Scientist: The target is a peptidyl-prolyl cis-trans isomerase from an Alphaproteobacteria bacterium, possibly just one domain. Its site is mostly loops, with a few strand residues.

The target sequence is: MRRRAVLLGLLFCTGAAFAADDALSPAANAAFLAANAKKPGTIIRPSGLQYRVTRAGTGKRPGGSDVVRVAYAMRLINGAVVDSTTPVLPASLLISTVSLAGLAEALPLMHEGDRWQLVIPANLAFGPKGALNGAVGPDQVLVMEVTLISTAPPQPGQAMTPSPFSLWGNGRESGATFTLRN

The starting design, a 93-residue helical minibinder, is: EEFVNEENIEEQYAELQQVYAKAYKILQKRLGYNSPPALLKFYQIFKERIQPQIEAFIERLRGGEKLSKKEVEYEIEQLKEFLKEQLKELLKQ

Structure prediction before any mutation:
């Protein structure tokens, strides 16, 4: 009766105890970008991509049509890992098909042996659509550690590693893919 | 008999990766480029079944275990069969 209605109201109020993941809010993402931009050693590209070289290599730079072998960890700003490799099982990525614009920009700037930390604004990442069935929500900044292990021209029939940011195929994908490569 | 080490374990998986890439192309052509659930399914197969097995082998090698090439080849063949079965199920949709 009236006590049950009050109890339901209390349960509804205790539903507010689901303290939202404000750590991934638009304000938190914007604050993360601003704070990271001020860290010593951070380089900010004209695109808005931020990066820091955490280990310098001595090898060659990739050409824009190369296959790279990379180790990476991709995180949200709350530290949650949404995708990763291991150092002993790297990914093979064809640079011309990388759809994550921030990563596509970074790879040709790296040298073999480099490790970089990328902080990728959402417009250079998965944008308003997000990815991975909502594991990456709308408009999330990505924090990505990338180690460039090697780079070489593609070999015929070379297999590529699955990833949420690389298109698998012969390189004749949608027109949006070509726009991102440019 | 032949043994696998950390330096050549990735080469043992090279054919599996080619089978996987071909399966993806088949799925993409048969279901069209607008089938994001099928692409996500194939990504999940790699992350949930293939990558953990490779990592488990690497951990055993790092623990000092001698890992026979026959054992690795057997497990890779099981993954190939699993992958083929998953492709068939997705193509029935």
């Amino acid at each position: 009766m009236r006590r049950r209605a009050v109890l339901l109201g209390l349960l509804f109020c205790t539903g507010a105890a689901f303290a939202a993941d404000d750590a991934l809010s638009p304000a938190a993402n914007a604050a993360f970008l601003a704070a990271n931009a001020k860290k010593p050693g951070t380089i900010i590209r004209p695109s808005g991509l931020q990066y820091r070289v955490t280990r310098a290599g001595t090898g060659k730079r990739p050409g824009g049509s190369d296959v790279v072998r990379v180790a990476y960890a991709m995180r949200l700003i709350n530290g949650a890992v949404v995708d990763s490799t291991t150092p002993v099982l790297p990914a093979s990525l064809l640079i011309s098909t990388v759809s994550l614009a921030g990563l596509a920009e970074a790879l040709p700037l790296m040298h073999e042996g480099d490790r970089w930390q990328l902080v990728i604004p959402a417009n250079l990442a998965f944008g308003p659509k997000g990815a991975l069935n909502g594991a990456v929500g709308p408009d999330q900044v990505l924090v990505m550690e990338v180690t460039l292990i090697s780079t070489a021209p593609p070999q015929p029939g070379q297999a590529m590693t699955p990833s949420p940011f690389s298109l698998w195929g012969n390189g004749r994908e949608s027109g949006a893919t070509f726009t991102l490569r440019n | 008999e032949e043994f696998v080490n950390e330096e050549n374990i990735e080469e043992q998986y090279a054919e599996l990766q080619q089978v996987y890439a071909k399966a993806y192309k088949i799925l993409q052509k048969r279901l069209g480029y607008n089938s994001p659930p099928a692409l996500l399914k194939f990504y999940q197969i790699f992350k949930e079944r293939i990558q953990p097995q490779i990592e488990a082998f690497i951990e055993r090698l790092r623990g000092g275990e001698k890992l026979s090439k026959k054992e690795v080849e057997y497990e890779i063949e099981q993954l190939k069969e699993f992958l083929k079965e998953q492709l068939k199920e997705l193509l029935k949709q």

Colleague: None of these binders has been made or tested; structures and binding effects alike are predictions. Each candidate is built on the incumbent, the best design so far, and compared with it.

Scientist: Q17D/Y43R: keep or toss, binding-wise?

Colleague: Toss; predicted binding worsens. Binder Tyr43, on helix 2, hydrogen-bonds to target Asp83 and rests against Pro162, Ser163 and Pro164, while binder Gln17, on helix 1, grazes target Ala159. The candidate has no reliable pose. Losing an aromatic ring against prolines is a plausible cost, but neither substitution is isolated.

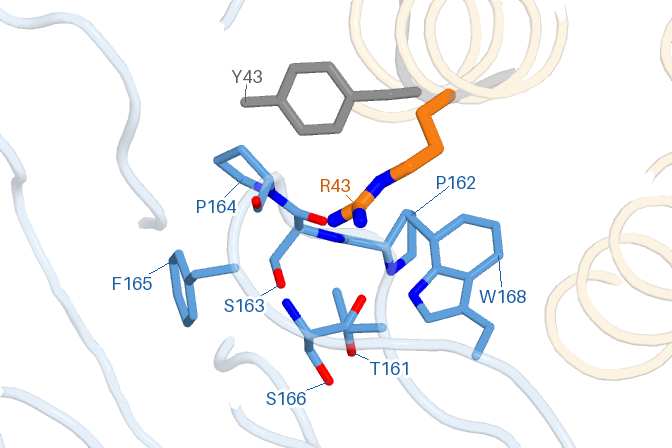
Y43R overlaid on the incumbent's pose, with the old side chain gray, the new orange, and target residues including Pro162 and Pro164 blue. Only one of the repeated predictions is pictured each time, with dashes for its possible hydrogen bonds; some don't hold up in repeat predictions, and the text doesn't count them.

Scientist: Tell me plainly whether E10D/F46I helps or harms binding.

Colleague: Harms, by prediction. Binder Glu10, on helix 1, forms a salt bridge with target Arg69, and binder Phe46, on helix 2, lies against target Thr161 and Pro162. Both replacements are shorter and might not reach, though their placement is uncertain.

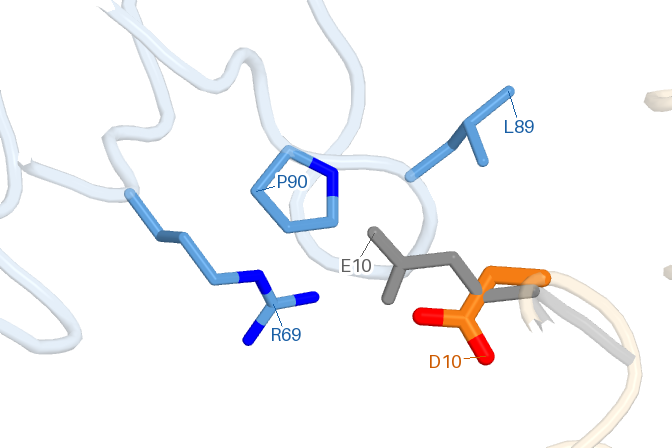
E10D overlaid on the incumbent's pose, with target Arg69, Leu89 and Pro90.

Scientist: Would L40E/K47Q likely compromise the binder's hold?

Colleague: Yes, a weaker hold is expected. On binder helix 2, Leu40 touches target Asn133, while binder Lys47 pairs with target Asp83 and hydrogen-bonds to the Ser84 backbone. No dependable pose emerges. Neutral glutamine cannot keep that salt bridge, but the new glutamate may share the blame.

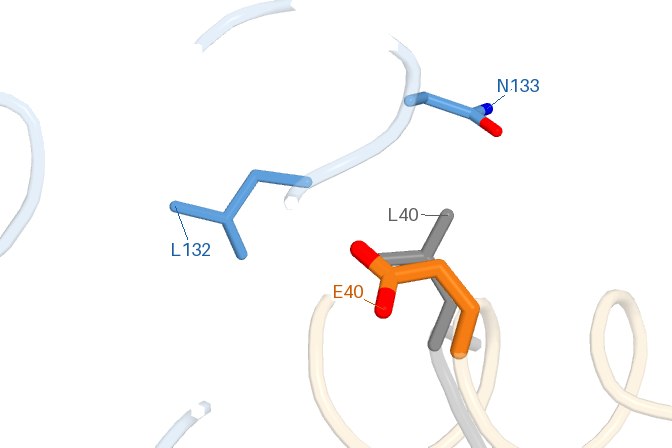
L40E overlaid on the incumbent's pose, with target Leu132 and Asn133.

Scientist: True or false: the A21K candidate binds less tightly than the incumbent.

Colleague: True, as modelled. Binder Ala21, on helix 1, has no consistent target contact, and the lysine version cannot be placed confidently, so contacts don't explain the loss.

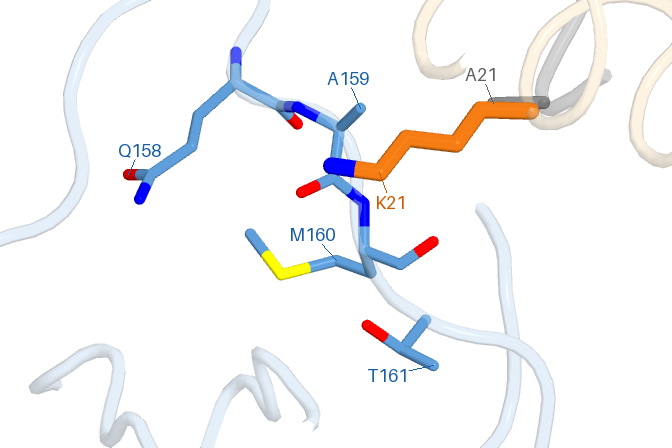
A21K overlaid on the incumbent's pose, with target Gln158 through Thr161.

Scientist: Can E10D/I54N out-bind the incumbent?

Colleague: No, it's a predicted tie, so the starting design stays. Binder Asp10 keeps the bridge to target Arg69 and touches Val88. On helix 2, binder position 54 trades nonpolar contact with target Leu89 for a hydrogen bond to Thr86 and contact with Val88. The pose shifts, adding contacts elsewhere. Since Asp10 is tolerated here, F46I looks the likelier culprit earlier.

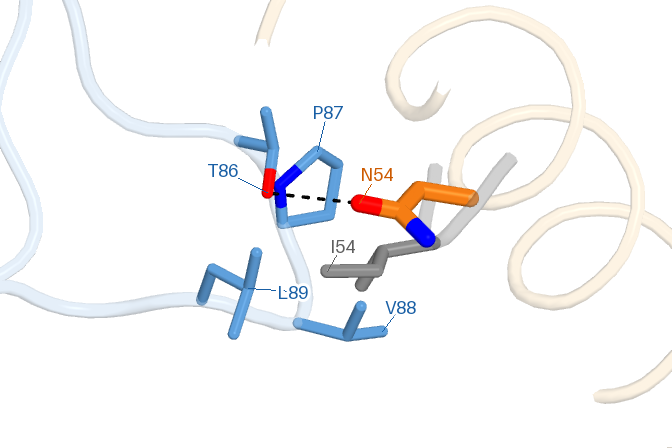
I54N with target Thr86 through Leu89, the old binder superimposed on the new pose.

Scientist: How would you describe the impact of E10P/Q28I on binding?

Colleague: Negative, the predictions suggest. Proline removes the charge that binder Glu10 offers target Arg69 and may distort helix 1. Binder Gln28, farther along that helix, only brushes target Trp168. Without a trustworthy new pose, the cause stays open.

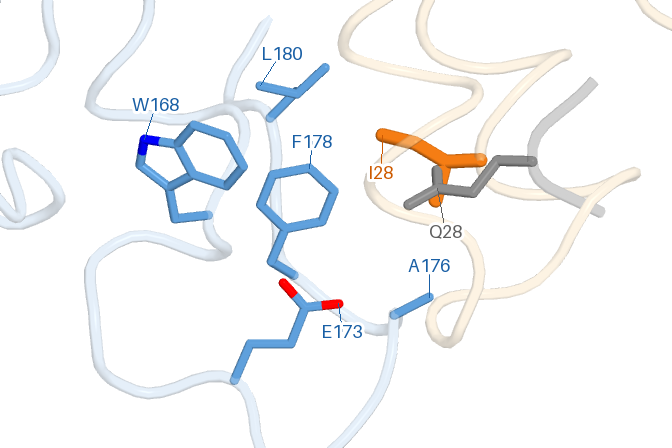
Q28I with target Trp168, Phe178 and Leu180.

Scientist: L40T: keep or toss?

Colleague: Keep; predicted binding improves greatly, making this the incumbent. Binder Thr40 contacts target Leu132 as well as Asn133. The binder repositions, bringing its helix 1 Tyr13 against target Leu89 and giving up the bridge to Arg69. Threonine's methyl and hydroxyl may suit this partly polar patch, though the repositioning could matter as much.

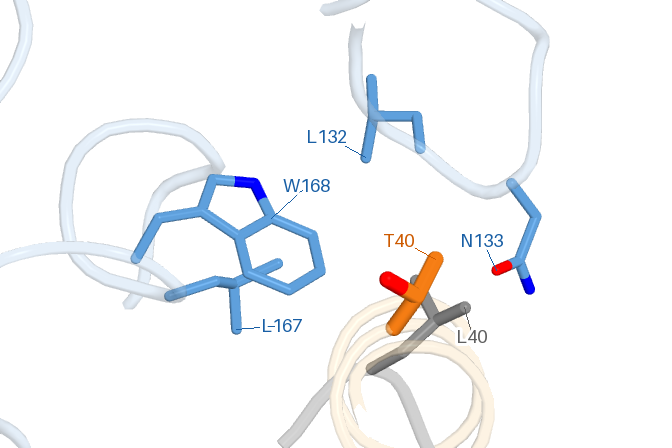
L40T with target Leu132, Asn133, Leu167 and Trp168.

Scientist: Does P36E help or harm binding?

Colleague: Harms, in the prediction. Binder Pro36, on helix 2, has no stable partner, whereas glutamate forms a salt bridge with target Lys129. The pose moves, and binder Tyr20 meets target Trp168. Those added contacts leave the decline unexplained.

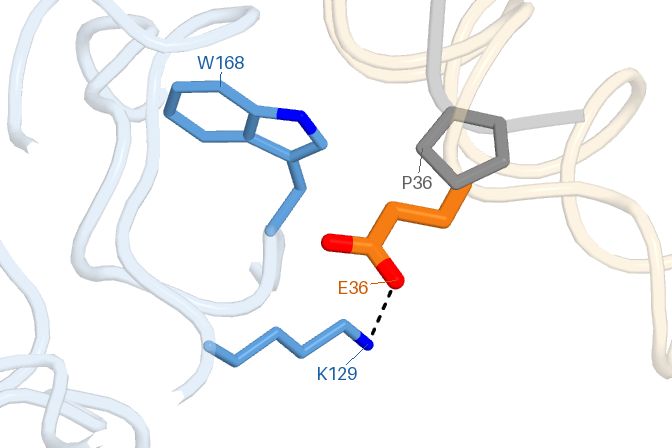
P36E with target Lys129 and Trp168.

Scientist: Would Q28K/E55A likely compromise the hold?

Colleague: Unlikely; the modelled hold tightens, and this becomes the incumbent. Binder position 28 loses a faint contact with target Leu167. On helix 2, binder Ala55 sits against target Thr86 and Leu89, where glutamate meets Thr86 and Val88. In the shifted pose, binder Glu59 and Arg62 reach target Val88, and binder Thr40 hydrogen-bonds to target Asn133. Alanine may fit this largely nonpolar loop better, but either substitution could be responsible.

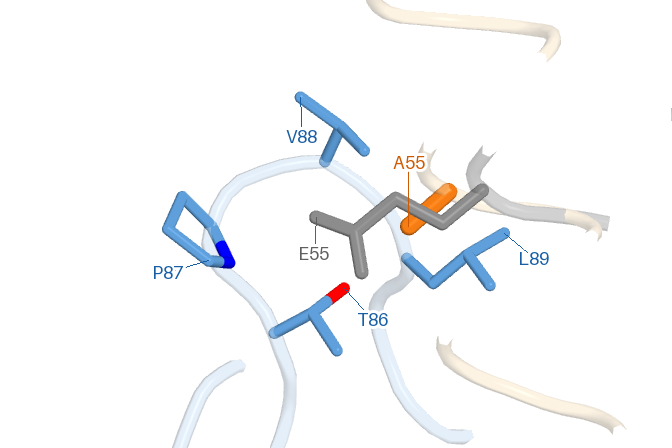
E55A with target Thr86 through Leu89.

Scientist: True or false: A21K/T40Y binds less tightly than the incumbent.

Colleague: False; computed binding is roughly equal, and neither substitution is kept. Binder Lys21 hydrogen-bonds to the backbone of target Asn182, where alanine skims Phe178 and Leu180. Binder Tyr40 retains contact with target Leu132, Asn133 and Trp168 but loses threonine's hydrogen bonds to the latter two. Gain and loss may cancel, and position 40 apparently needn't be small.

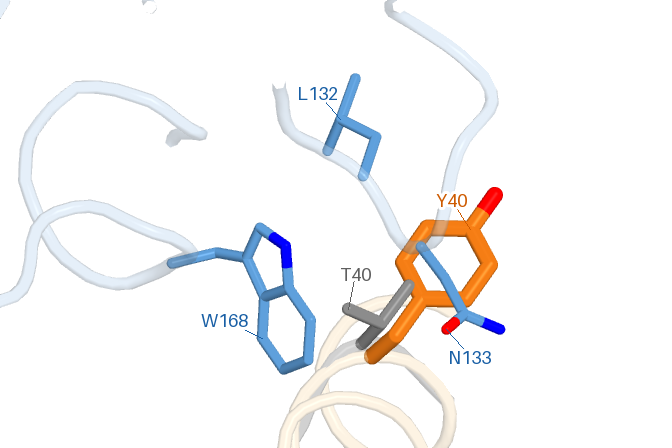
T40Y with target Leu132, Asn133 and Trp168.

Scientist: Can P37Q out-bind the incumbent?

Colleague: No, they tie in predicted binding, so proline stays. On helix 2, binder Pro37 hardly reaches target Asn133; glutamine lies against it and hydrogen-bonds through its own backbone. Binder Ala55 meanwhile loses target Thr86, perhaps offsetting that.

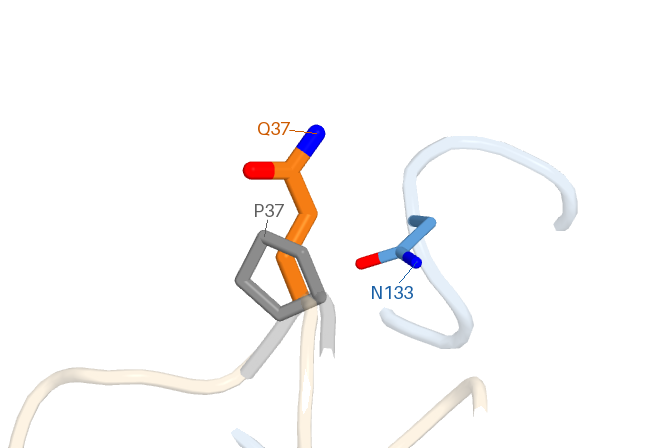
P37Q with target Asn133.

Scientist: How would you describe the impact of Y24P/K47R?

Colleague: Strongly negative for predicted binding. Binder Tyr24 leans on target Leu167, and proline there removes the ring and probably disrupts helix 1. Arginine preserves binder Lys47's charge but may fit target Asp83 and Ser84 differently. The new pose is too uncertain to tell.

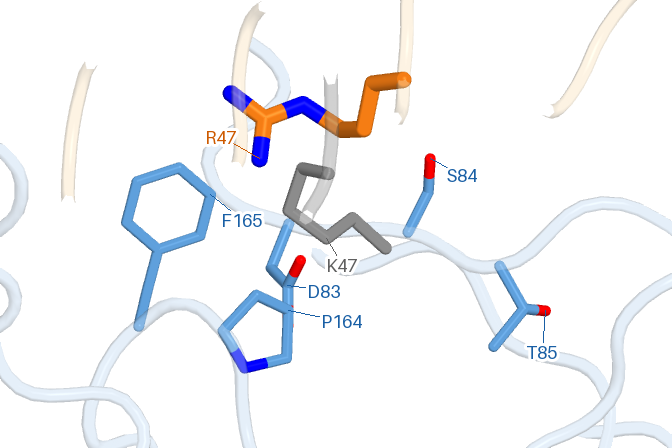
K47R with target Asp83, Ser84 and Pro164.

Scientist: A14S/Q17E: keep or toss?

Colleague: Either; predicted binding is about the same, so the incumbent stands. On helix 1, binder position 14 grazes target Ala159 both ways. Binder Glu17 keeps glutamine's hydrogen bond to target Thr161, plausibly because both can accept one, and adds contact with Ala159. As the pose shifts, binder Thr40 loses its hydrogen bond to target Asn133, and binder Phe46 leaves target Thr161.

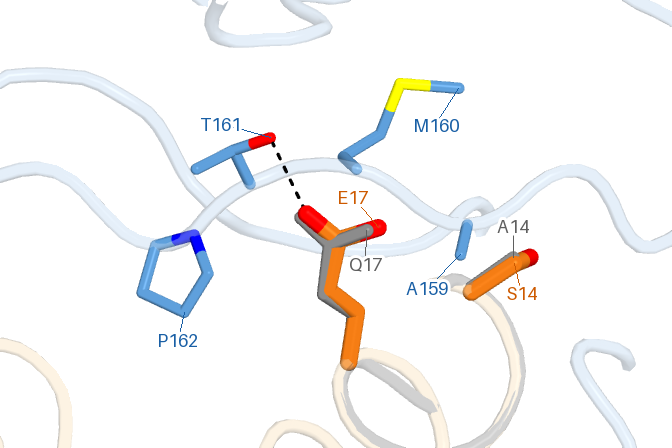
A14S/Q17E with target Ala159 through Pro162, the old binder superimposed on the new pose.

Scientist: Tell me plainly whether Y13F/A55G helps or harms.

Colleague: Harms, with a large predicted loss. Binder Phe13 lacks tyrosine's contact with target Leu89. Binder Gly55 only brushes target Val88 and Leu89, where alanine nestles against Thr86 and Leu89. Binder Gln17's hydrogen bond to target Thr161 also goes. Glycine removes a methyl and may loosen the helix, but the missing tyrosine hydroxyl could matter too.

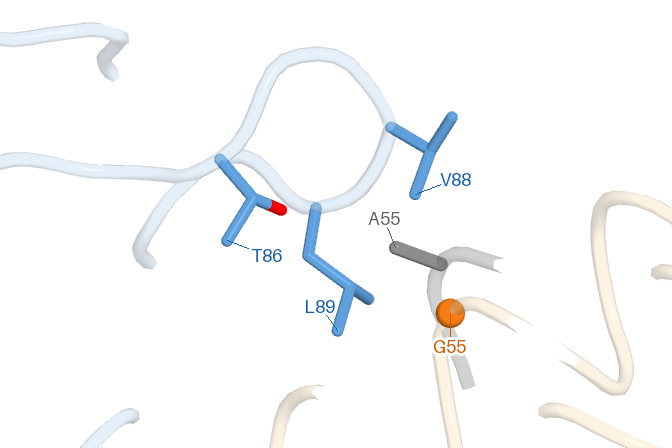
A55G with target Thr86, Val88 and Leu89.

Scientist: Would P36E/L39A likely compromise the hold?

Colleague: Unlikely; it is predicted to tighten, so both substitutions are kept. Binder Pro36 lightly touches target Asn133 and Trp168; glutamate grazes only Asn133, with no salt bridge. Nearby on helix 2, binder Ala39 loses leucine's slight contact with target Trp168. The pose shifts, bringing binder Tyr24 onto that tryptophan while some other contacts lapse. Trimming leucine might allow this, but the incumbent has changed since P36E alone, so L39A cannot take sole credit.

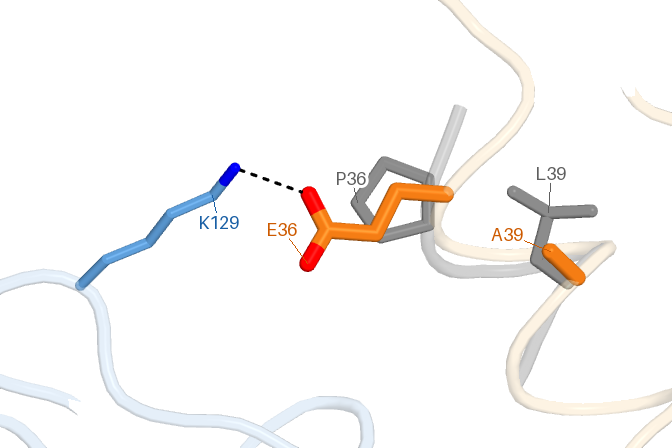
P36E/L39A with target Lys129, the old binder superimposed on the new pose.

Scientist: Which design is best overall?

Colleague: The one carrying Q28K/P36E/L39A/L40T/E55A. It is predicted to bind far better than the start, with a confidently modelled interface.

Its sequence is: EEFVNEENIEEQYAELQQVYAKAYKILKKRLGYNSEPAATKFYQIFKERIQPQIAAFIERLRGGEKLSKKEVEYEIEQLKEFLKEQLKELLKQ

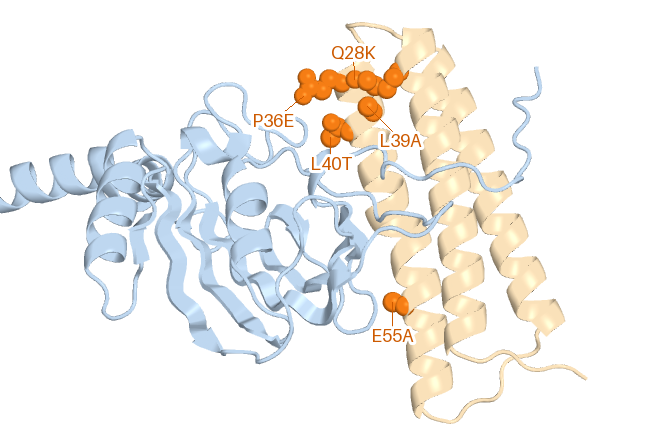
The final complex, with the target pale blue, the binder pale orange, and side chains differing from the start as orange spheres.

Scientist: What does this target want from a binder?

Colleague: The predictions favor aromatic rings along the target loop from Pro162 to Trp168, supplied by binder Tyr20, Tyr24, Tyr43 and Phe46. Target Asp83 takes a hydrogen bond from binder Tyr43 and a salt bridge from binder Lys47, while target Thr161 has a polar partner at binder position 17.

They also favor binder Thr40 beside target Leu132 and Asn133, and a largely nonpolar face against target Val88 and Leu89, formed by binder Tyr13, Ile54 and Ile58, with Ala55 nearby. Target Phe178 meets binder Val19, Ala23, Ile26 and Leu87, though no candidate probes those positions.

They disfavor proline in helix 1, glycine at binder position 55, and replacing binder Tyr13, Tyr43, Phe46 or Lys47, although all those warnings come from paired substitutions. And an added salt bridge or hydrogen bond alone is no assurance of better predicted binding.